# Mutating a minibinder against a bacterial lipocalin

The surface covered by the binder was a stretch of β-strands and the neighbouring loops on a lipocalin family protein from a Bdellovibrionales bacterium. One loop was rich in aromatic side chains, while the strands offered a mix of aliphatic and polar groups. The binder, 74 residues in three helices, laid its second helix across this surface. All structures and binding outcomes here were predicted from modelled complexes, and none was measured.

Target sequence: MRTATVISLFIFSVLTAEADPMKTVDFVDVDKYLGSWYEVASIPQSFQKDCFCSRAEYSLREDGHLRVVNSCNKKSHQGKISIVEGYAKIIDKNTNSKLKVTFFWPFFGDYWIIGLDADYRYSVVSSPDRSTLWVLSRTPILDPRLLQMALDDAKRQGLNLTKLQFRSNDDCMYGN

Starting binder: MELEEKAKELVKKMAATVRKGRKNGNKMSPKEFMEFFNAKMEANDVLLELTGGKLTLSDFEPVLRASILEELAQ

The predicted pose of the binder on its target:
Amino acid sequence: MRTATVISLFIFSVLTAEADPMKTVDFVDVDKYLGSWYEVASIPQSFQKDCFCSRAEYSLREDGHLRVVNSCNKKSHQGKISIVEGYAKIIDKNTNSKLKVTFFWPFFGDYWIIGLDADYRYSVVSSPDRSTLWVLSRTPILDPRLLQMALDDAKRQGLNLTKLQFRSNDDCMYGN
Amino acid sequence: MELEEKAKELVKKMAATVRKGRKNGNKMSPKEFMEFFNAKMEANDVLLELTGGKLTLSDFEPVLRASILEELAQ
């Protein structure tokens, strides 16, 4: 009887011991989130092959969605600037921290803000399956103390940082 | 390959990805979504070069959308 009880508790614990659902930040002020964000670290994605100096620009659309313009320099820090436009919609208006981004409707990718500086100097963006991670900064080079805080935010959400790549942006030229 | 032909091939590639996503309940896998993103970025590069940098991203967006939709209608 006790042996069966122990086995049941062990099996129950193993069956329920899945990774916790990813949590996003409690609130994002959308107006403060607009503007330029520079990628300072990411888990590399094949679609960004040969991309340097990656930047995102966010603005409000008249329909209340966010206009998204992503850019990078191809093949080198001084390479030709490539750009793409899409939009994002906020799926939880109580927090503004879970977005879906599309570059061709109706196909969306997840954009979950899992860390955000109180002064909006950095943002940590991921997906619910933890397969993606970007550390975004208001400046091309993020203060090392702030970068560590962003990495700590990602670690708290269970991101594996062993594949994280840091970006050298100090040679980048960005249009205004 | 001429830039015009490259742009047409990129539109066909993007349309094929959209067609596959439509058959899969209007969903793309993460890999397909990212392949579409890269193809769209590359198409913008070709269009910028074709127009000598005289047009902007906002000029390209409706053209690419219309071209993809036209290809899907074929």

Each mutant was built on and compared with the template, the top-ranked design up to that point. Mutations always refer to the binder.

## 1. F36→Q

F36→Q ranked lower than the starting design. In helix 2, the phenylalanine had rested against target F103 and F104 in the aromatic loop. The mutant could not be placed reliably on the target, so its contacts were unknown. A polar amide is probably a poor substitute for a ring among other rings, and F36 was kept.

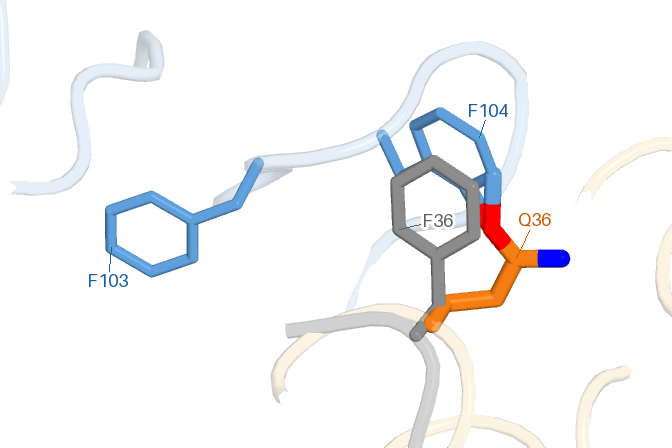
F36→Q beside target F103 and F104, with the old side chain in gray, the new one in orange and target residues in blue. Only one of the repeated predictions is pictured each time, with dashes for its possible hydrogen bonds; the text follows the consensus of the predictions, so the two can differ.

## 2. N26→V + K40→L + M41→V

N26→V + K40→L + M41→V was predicted to bind more weakly, and gave no trustworthy complex. Binder N26, in the loop after helix 1, had touched target P106. On helix 2, K40 had lain against target V84 and hydrogen-bonded to the backbone of target E85 and F103, while M41 had covered target C72, S82 and V84. A leucine side chain cannot make those hydrogen bonds, and valine lacks methionine's reach. Any of the three mutations could have contributed, and none was retained.

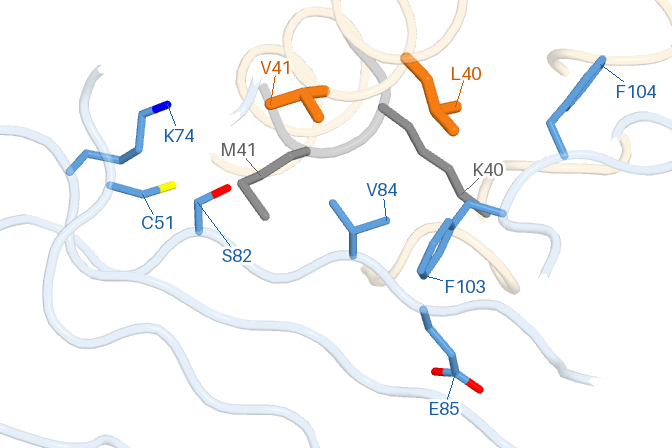
K40→L and M41→V, with target S82, V84, E85 and F103 among the residues drawn.

## 3. M41→I

On its own, M41→I ranked far lower. The methionine had stretched across target C72, S82 and V84 on the strands, and with isoleucine the binding mode became uncertain. Both side chains are hydrophobic, so shape was the likelier issue: isoleucine is shorter and branches next to the backbone, whereas methionine can bend to follow a surface.

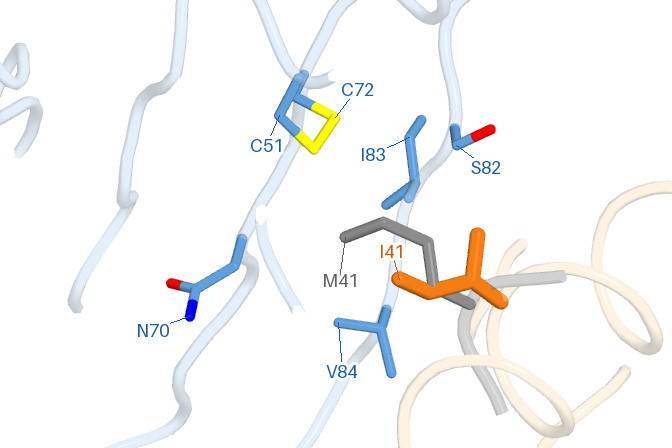
M41→I near target C72, S82, I83 and V84.

## 4. M41→F

M41→F was predicted to destabilize the complex, again without a dependable placement. Phenylalanine offered ample nonpolar surface for target C72, S82 and V84, but as a rigid, flat ring. Taken with the isoleucine result, this suggested a site suited to a slender, flexible chain. M41 stayed.

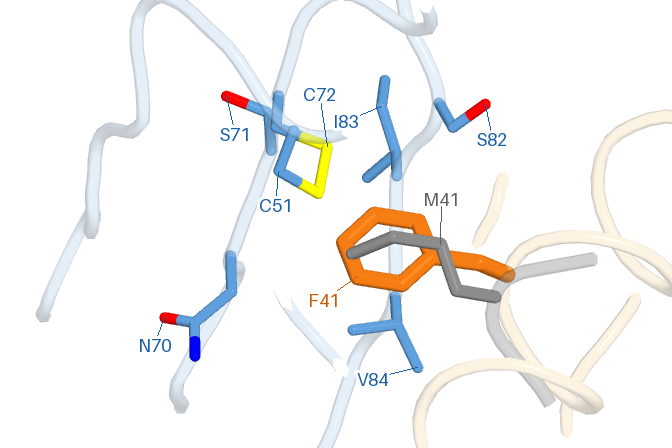
M41→F among target N70, S71, C72, S82 and V84.

## 5. E70→K

E70→K left the ranking essentially unchanged. Neither the glutamate nor the lysine at this helix 3 position made a lasting contact with the target, which probably explains why reversing the charge mattered so little. The mutation was not carried forward.

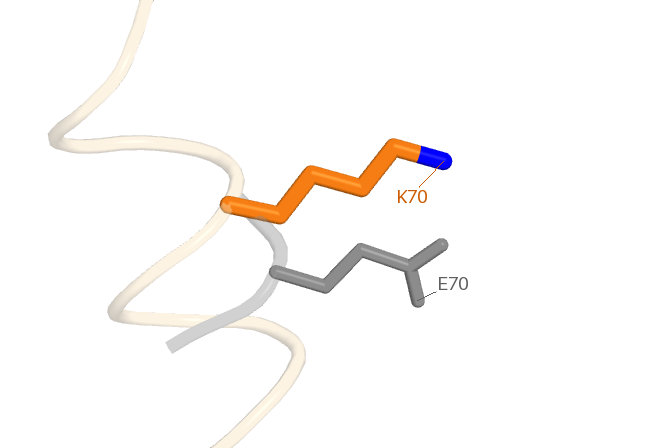
E70→K, with no target residue close enough to be drawn.

## 6. N26→I

The N26→I mutant was predicted to bind much more weakly. The loop asparagine had leaned on target P106, and the mutant found no well-defined position. A hydrophobic group might seem a natural partner for proline, but loop geometry also counts. Asparagine adopts backbone angles that β-branched residues such as isoleucine and valine disfavor, so the mutation may have strained the binder's loop. It was discarded.

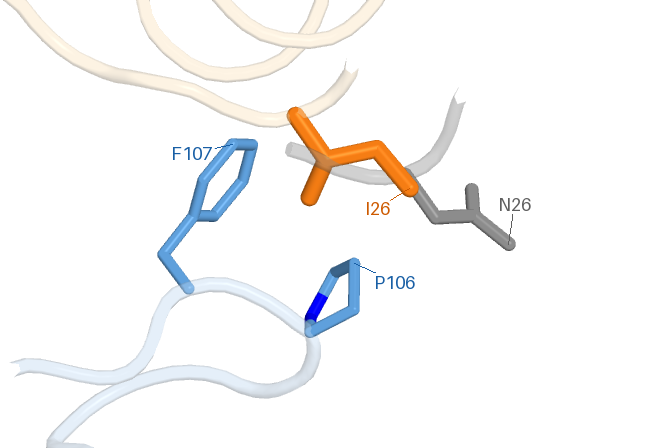
N26→I next to target P106 and F107.

## 7. R22→Y + F37→Q + N44→R

R22→Y + F37→Q + N44→R ranked below the template. Binder R22, on helix 1, had only grazed target F107. On helix 2, F37 had sat among target F47, N70, V84 and F103, and N44 had hydrogen-bonded to the backbone of target I83. No reliable complex emerged. Putting a polar group in a largely nonpolar site and disturbing a backbone hydrogen bond were both plausible costs, but the mutations could not be judged separately, and the set was dropped.

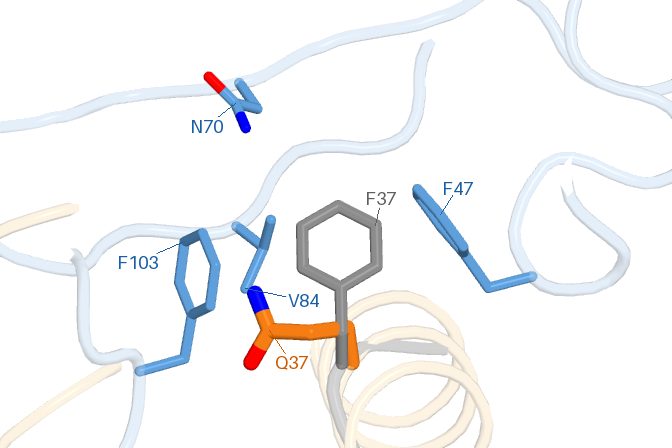
F37→Q laid onto the earlier design's pose, with target F47, N70, V84 and F103.

## 8. M41→F + L57→E + I68→W

A large drop in rank followed M41→F + L57→E + I68→W, and the mutant's contacts could not be established. M41→F had already been unfavorable alone. On helix 3, L57 had contacted target V69, I83, V84 and E85, so a glutamate there may have been repelled by target E85. Binder I68 had met target F104, where tryptophan may have been too bulky. Neither idea was tested separately, and the starting design remained the template.

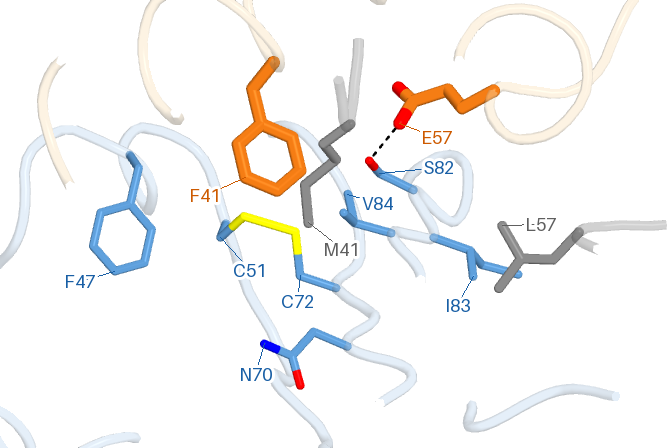
M41→F and L57→E, with target C72, S82, I83 and V84 among the residues drawn.

## 9. R22→L

R22→L ranked about level with the template. Where arginine had brushed target F107, leucine settled against target W105 and P106, and the binder shifted. Binder M14 reached target F104, and binder V18 exchanged target F107 for W105 and P106, while binder F33 lost target F103 and F108. The gains and losses apparently cancelled, and the leucine was not kept.

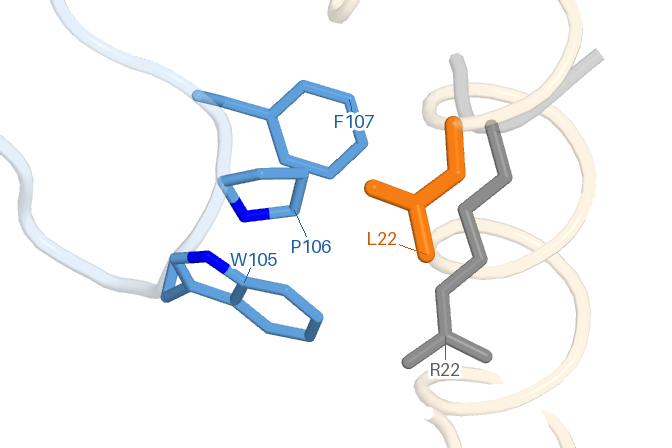
R22→L beside target W105, P106 and F107.

## 10. L57→H

L57→H was predicted to bind far more tightly. Leucine, on helix 3, had lain over target V69, I83, V84 and E85. Histidine kept contact with I83 and E85 and added a hydrogen bond to that glutamate. Its ring can both cover a nonpolar side chain and donate to a carboxylate, which probably suited this mixed patch.

Elsewhere, binder S58 gained its own hydrogen bond to target E85, and binder R65 reached target F104. Binder M34 and N38 lost target F47, and binder F36 lost target F103, so the gain came with a wider rearrangement of contacts. This mutant became the template.

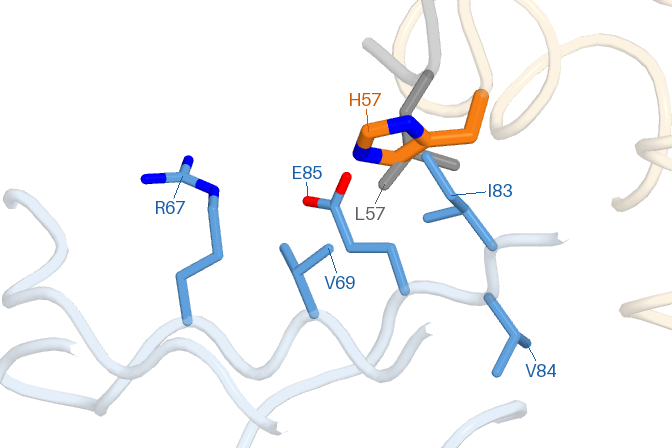
L57→H with target R67, V69, I83, V84 and E85.

## 11. R22→Y

Added to the new template, R22→Y was predicted to stabilize the complex. The arginine's glancing contact with target F107 gave way to a tyrosine lying against both P106 and F107. Aromatic rings pair well with proline and phenylalanine, and the broad ring may have fitted this loop better than the leucine tried on the earlier template. The result also suggested that tyrosine had not caused the drop in mutant 7. Y22 was carried forward.

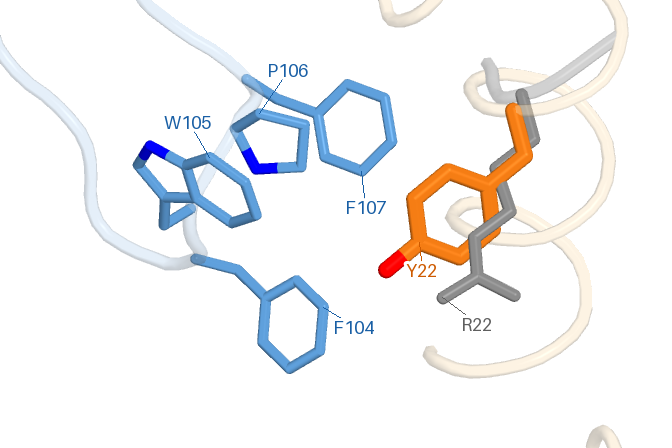
R22→Y at target F104, W105, P106 and F107.

## 12. N44→R

N44→R ranked much lower. The helix 2 asparagine had hydrogen-bonded to the backbone of target I83, and the arginine mutant could not be docked with any certainty. Arginine can donate hydrogen bonds too, but it is probably too long for a gap that a short amide spans. This made it a plausible contributor to the result of mutant 7. N44 was retained.

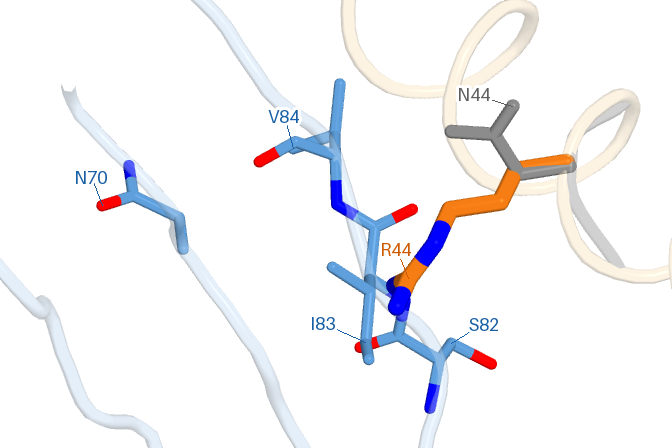
N44→R laid onto the earlier design's pose, with target N70, S82, I83 and V84.

## 13. F37→V + E61→Q + L69→M

F37→V + E61→Q + L69→M ranked higher. Binder F37 had contacted target N70, V84 and F103, of which the smaller valine kept only F103. On helix 3, Q61 stayed against target E85 without the like-charge pairing that E61 had brought. Binder M69 just reached target F104, where leucine had made no stable contact.

Binder N38 also gained a hydrogen bond to target Q48, and binder M41 extended to target S71. A smaller residue at 37 may have let helix 2 settle differently, and removing a negative charge may have helped, but no mutation could be credited alone. All three entered the template.

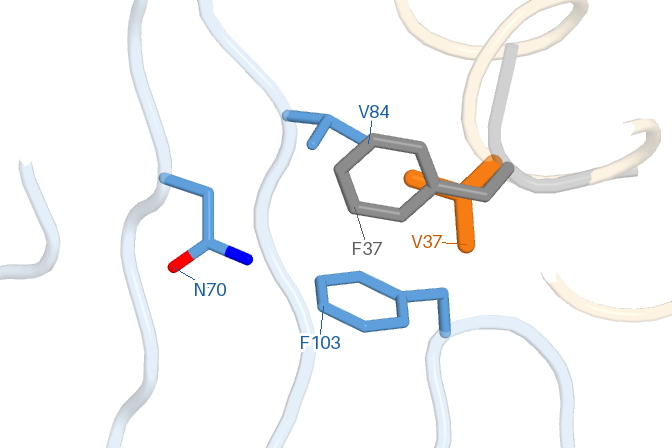
F37→V near target N70, V84 and F103.

## 14. I68→V

I68→V made no appreciable difference to predicted binding. Valine met target F104 from helix 3 as isoleucine had, so the extra carbon seemed dispensable. Binder V37 gained target V84, while binder N38 lost its hydrogen bond to target Q48 and binder M41 lost target S71. The template kept I68.

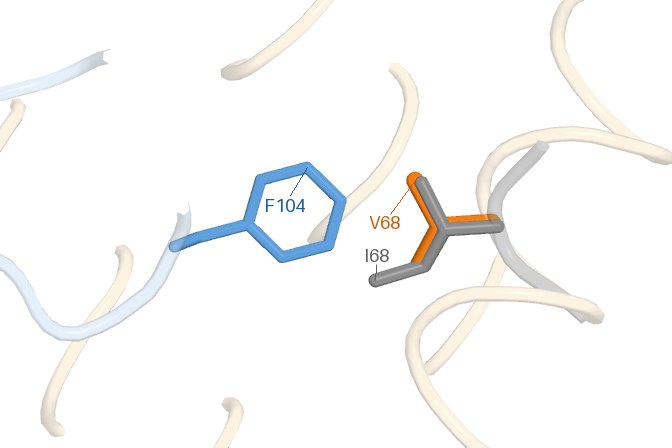
I68→V against target F104.

## 15. L48→Q

With L48→Q, the ranking held about steady. Both side chains at this helix 2 position only skimmed target K80. The hydrogen bond from binder N38 to target Q48 disappeared again without an evident penalty, suggesting that it contributed little. The mutation was not adopted.

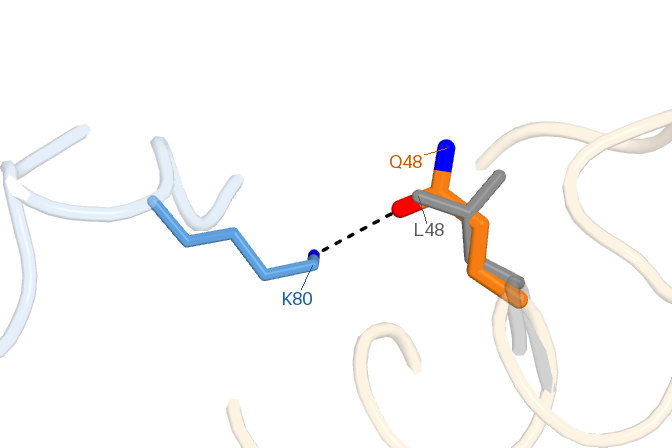
L48→Q near target K80.

## 16. K27→R

K27→R was predicted to bind about as tightly as the template. Lysine and arginine at this loop position each made only marginal contact with target F107. The swap preserved the charge and added no interaction, and K27 stayed.

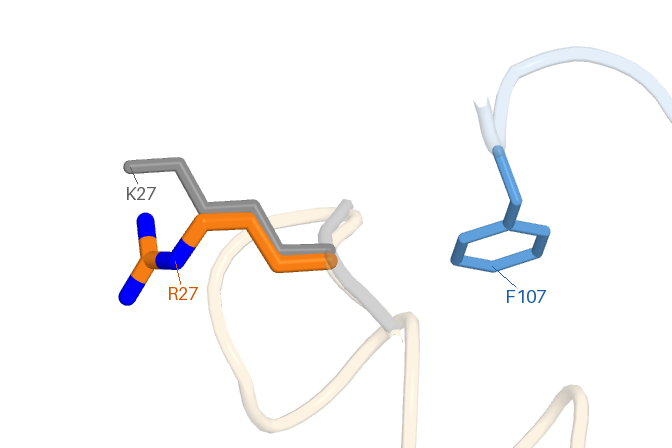
K27→R near target F107.

## 17. N26→L + Q61→E + V63→I

N26→L + Q61→E + V63→I ranked much the same as the template. In the loop, leucine kept asparagine's contact with target P106 and added F107. On helix 3, E61 made only slight contact with target E85, where glutamine had rested against it, and position 63 had no persistent target contact with either side chain. Binder V37 gained target V84.

Leucine is not β-branched, which may explain why it was tolerated at 26 when isoleucine was not, although the template had also changed. A gain there could have masked a cost at 61, or both could have been neutral. The set was not kept.

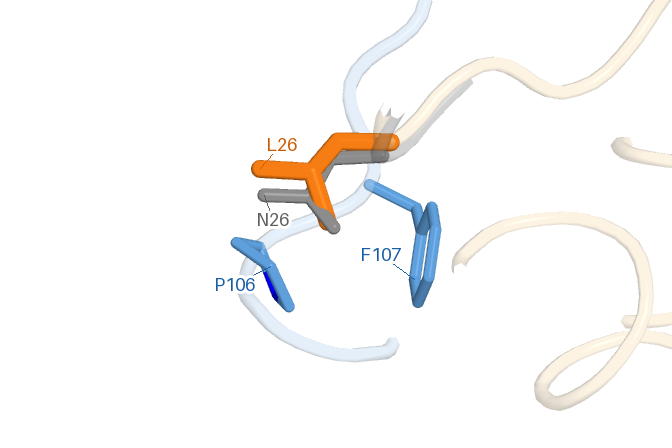
N26→L beside target P106 and F107.

## Final design

The best design overall was mutant 13, which carried R22→Y + F37→V + L57→H + E61→Q + L69→M relative to the start. It ranked far higher than the starting binder, and its interface was modelled with confidence.

Final binder: MELEEKAKELVKKMAATVRKGYKNGNKMSPKEFMEFVNAKMEANDVLLELTGGKLTHSDFQPVLRASIMEELAQ

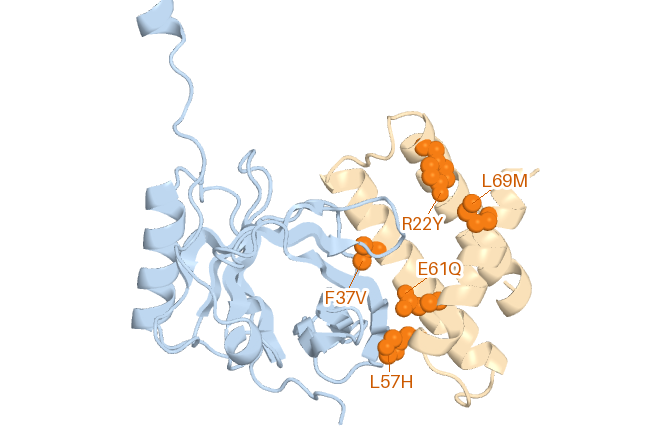
The whole final complex, with the target in pale blue, the binder in pale orange and side chains that differ from the start as orange spheres.

## What the predictions favored

At the target's aromatic loop, from F103 to F108, the predictions favored nonpolar cover. Binder Y22 lay against target P106 and F107, and binder F36 against target F104, with binder V18, M28, F33 and I68 completing the contact. Aromatic rings were preferred at 22 and 36, while valine sufficed at 68 and, alongside other mutations, at 37.

Along the target's strands, they favored a flexible methionine at binder position 41 and a short amide at 44 to meet the backbone of target I83. Binder K40 and D45 supplied further hydrogen bonds, though neither was tested alone. The largest predicted gain came from histidine at 57, which touched target I83 and hydrogen-bonded to target E85, joined by binder S58. Neutral Q61 was compatible with that acidic site, but its own benefit was unproven.

The substitutions to avoid, by these predictions, were glutamine at 36, branched or aromatic replacements at 41, arginine at 44 and β-branched residues at 26. Glutamine at 37, leucine at 40, glutamate at 57 and tryptophan at 68 appeared only in lower-ranked combinations and remained suspect. Mutations at the fringe of the interface or beyond it, at binder positions 27, 48 and 70, made little predicted difference.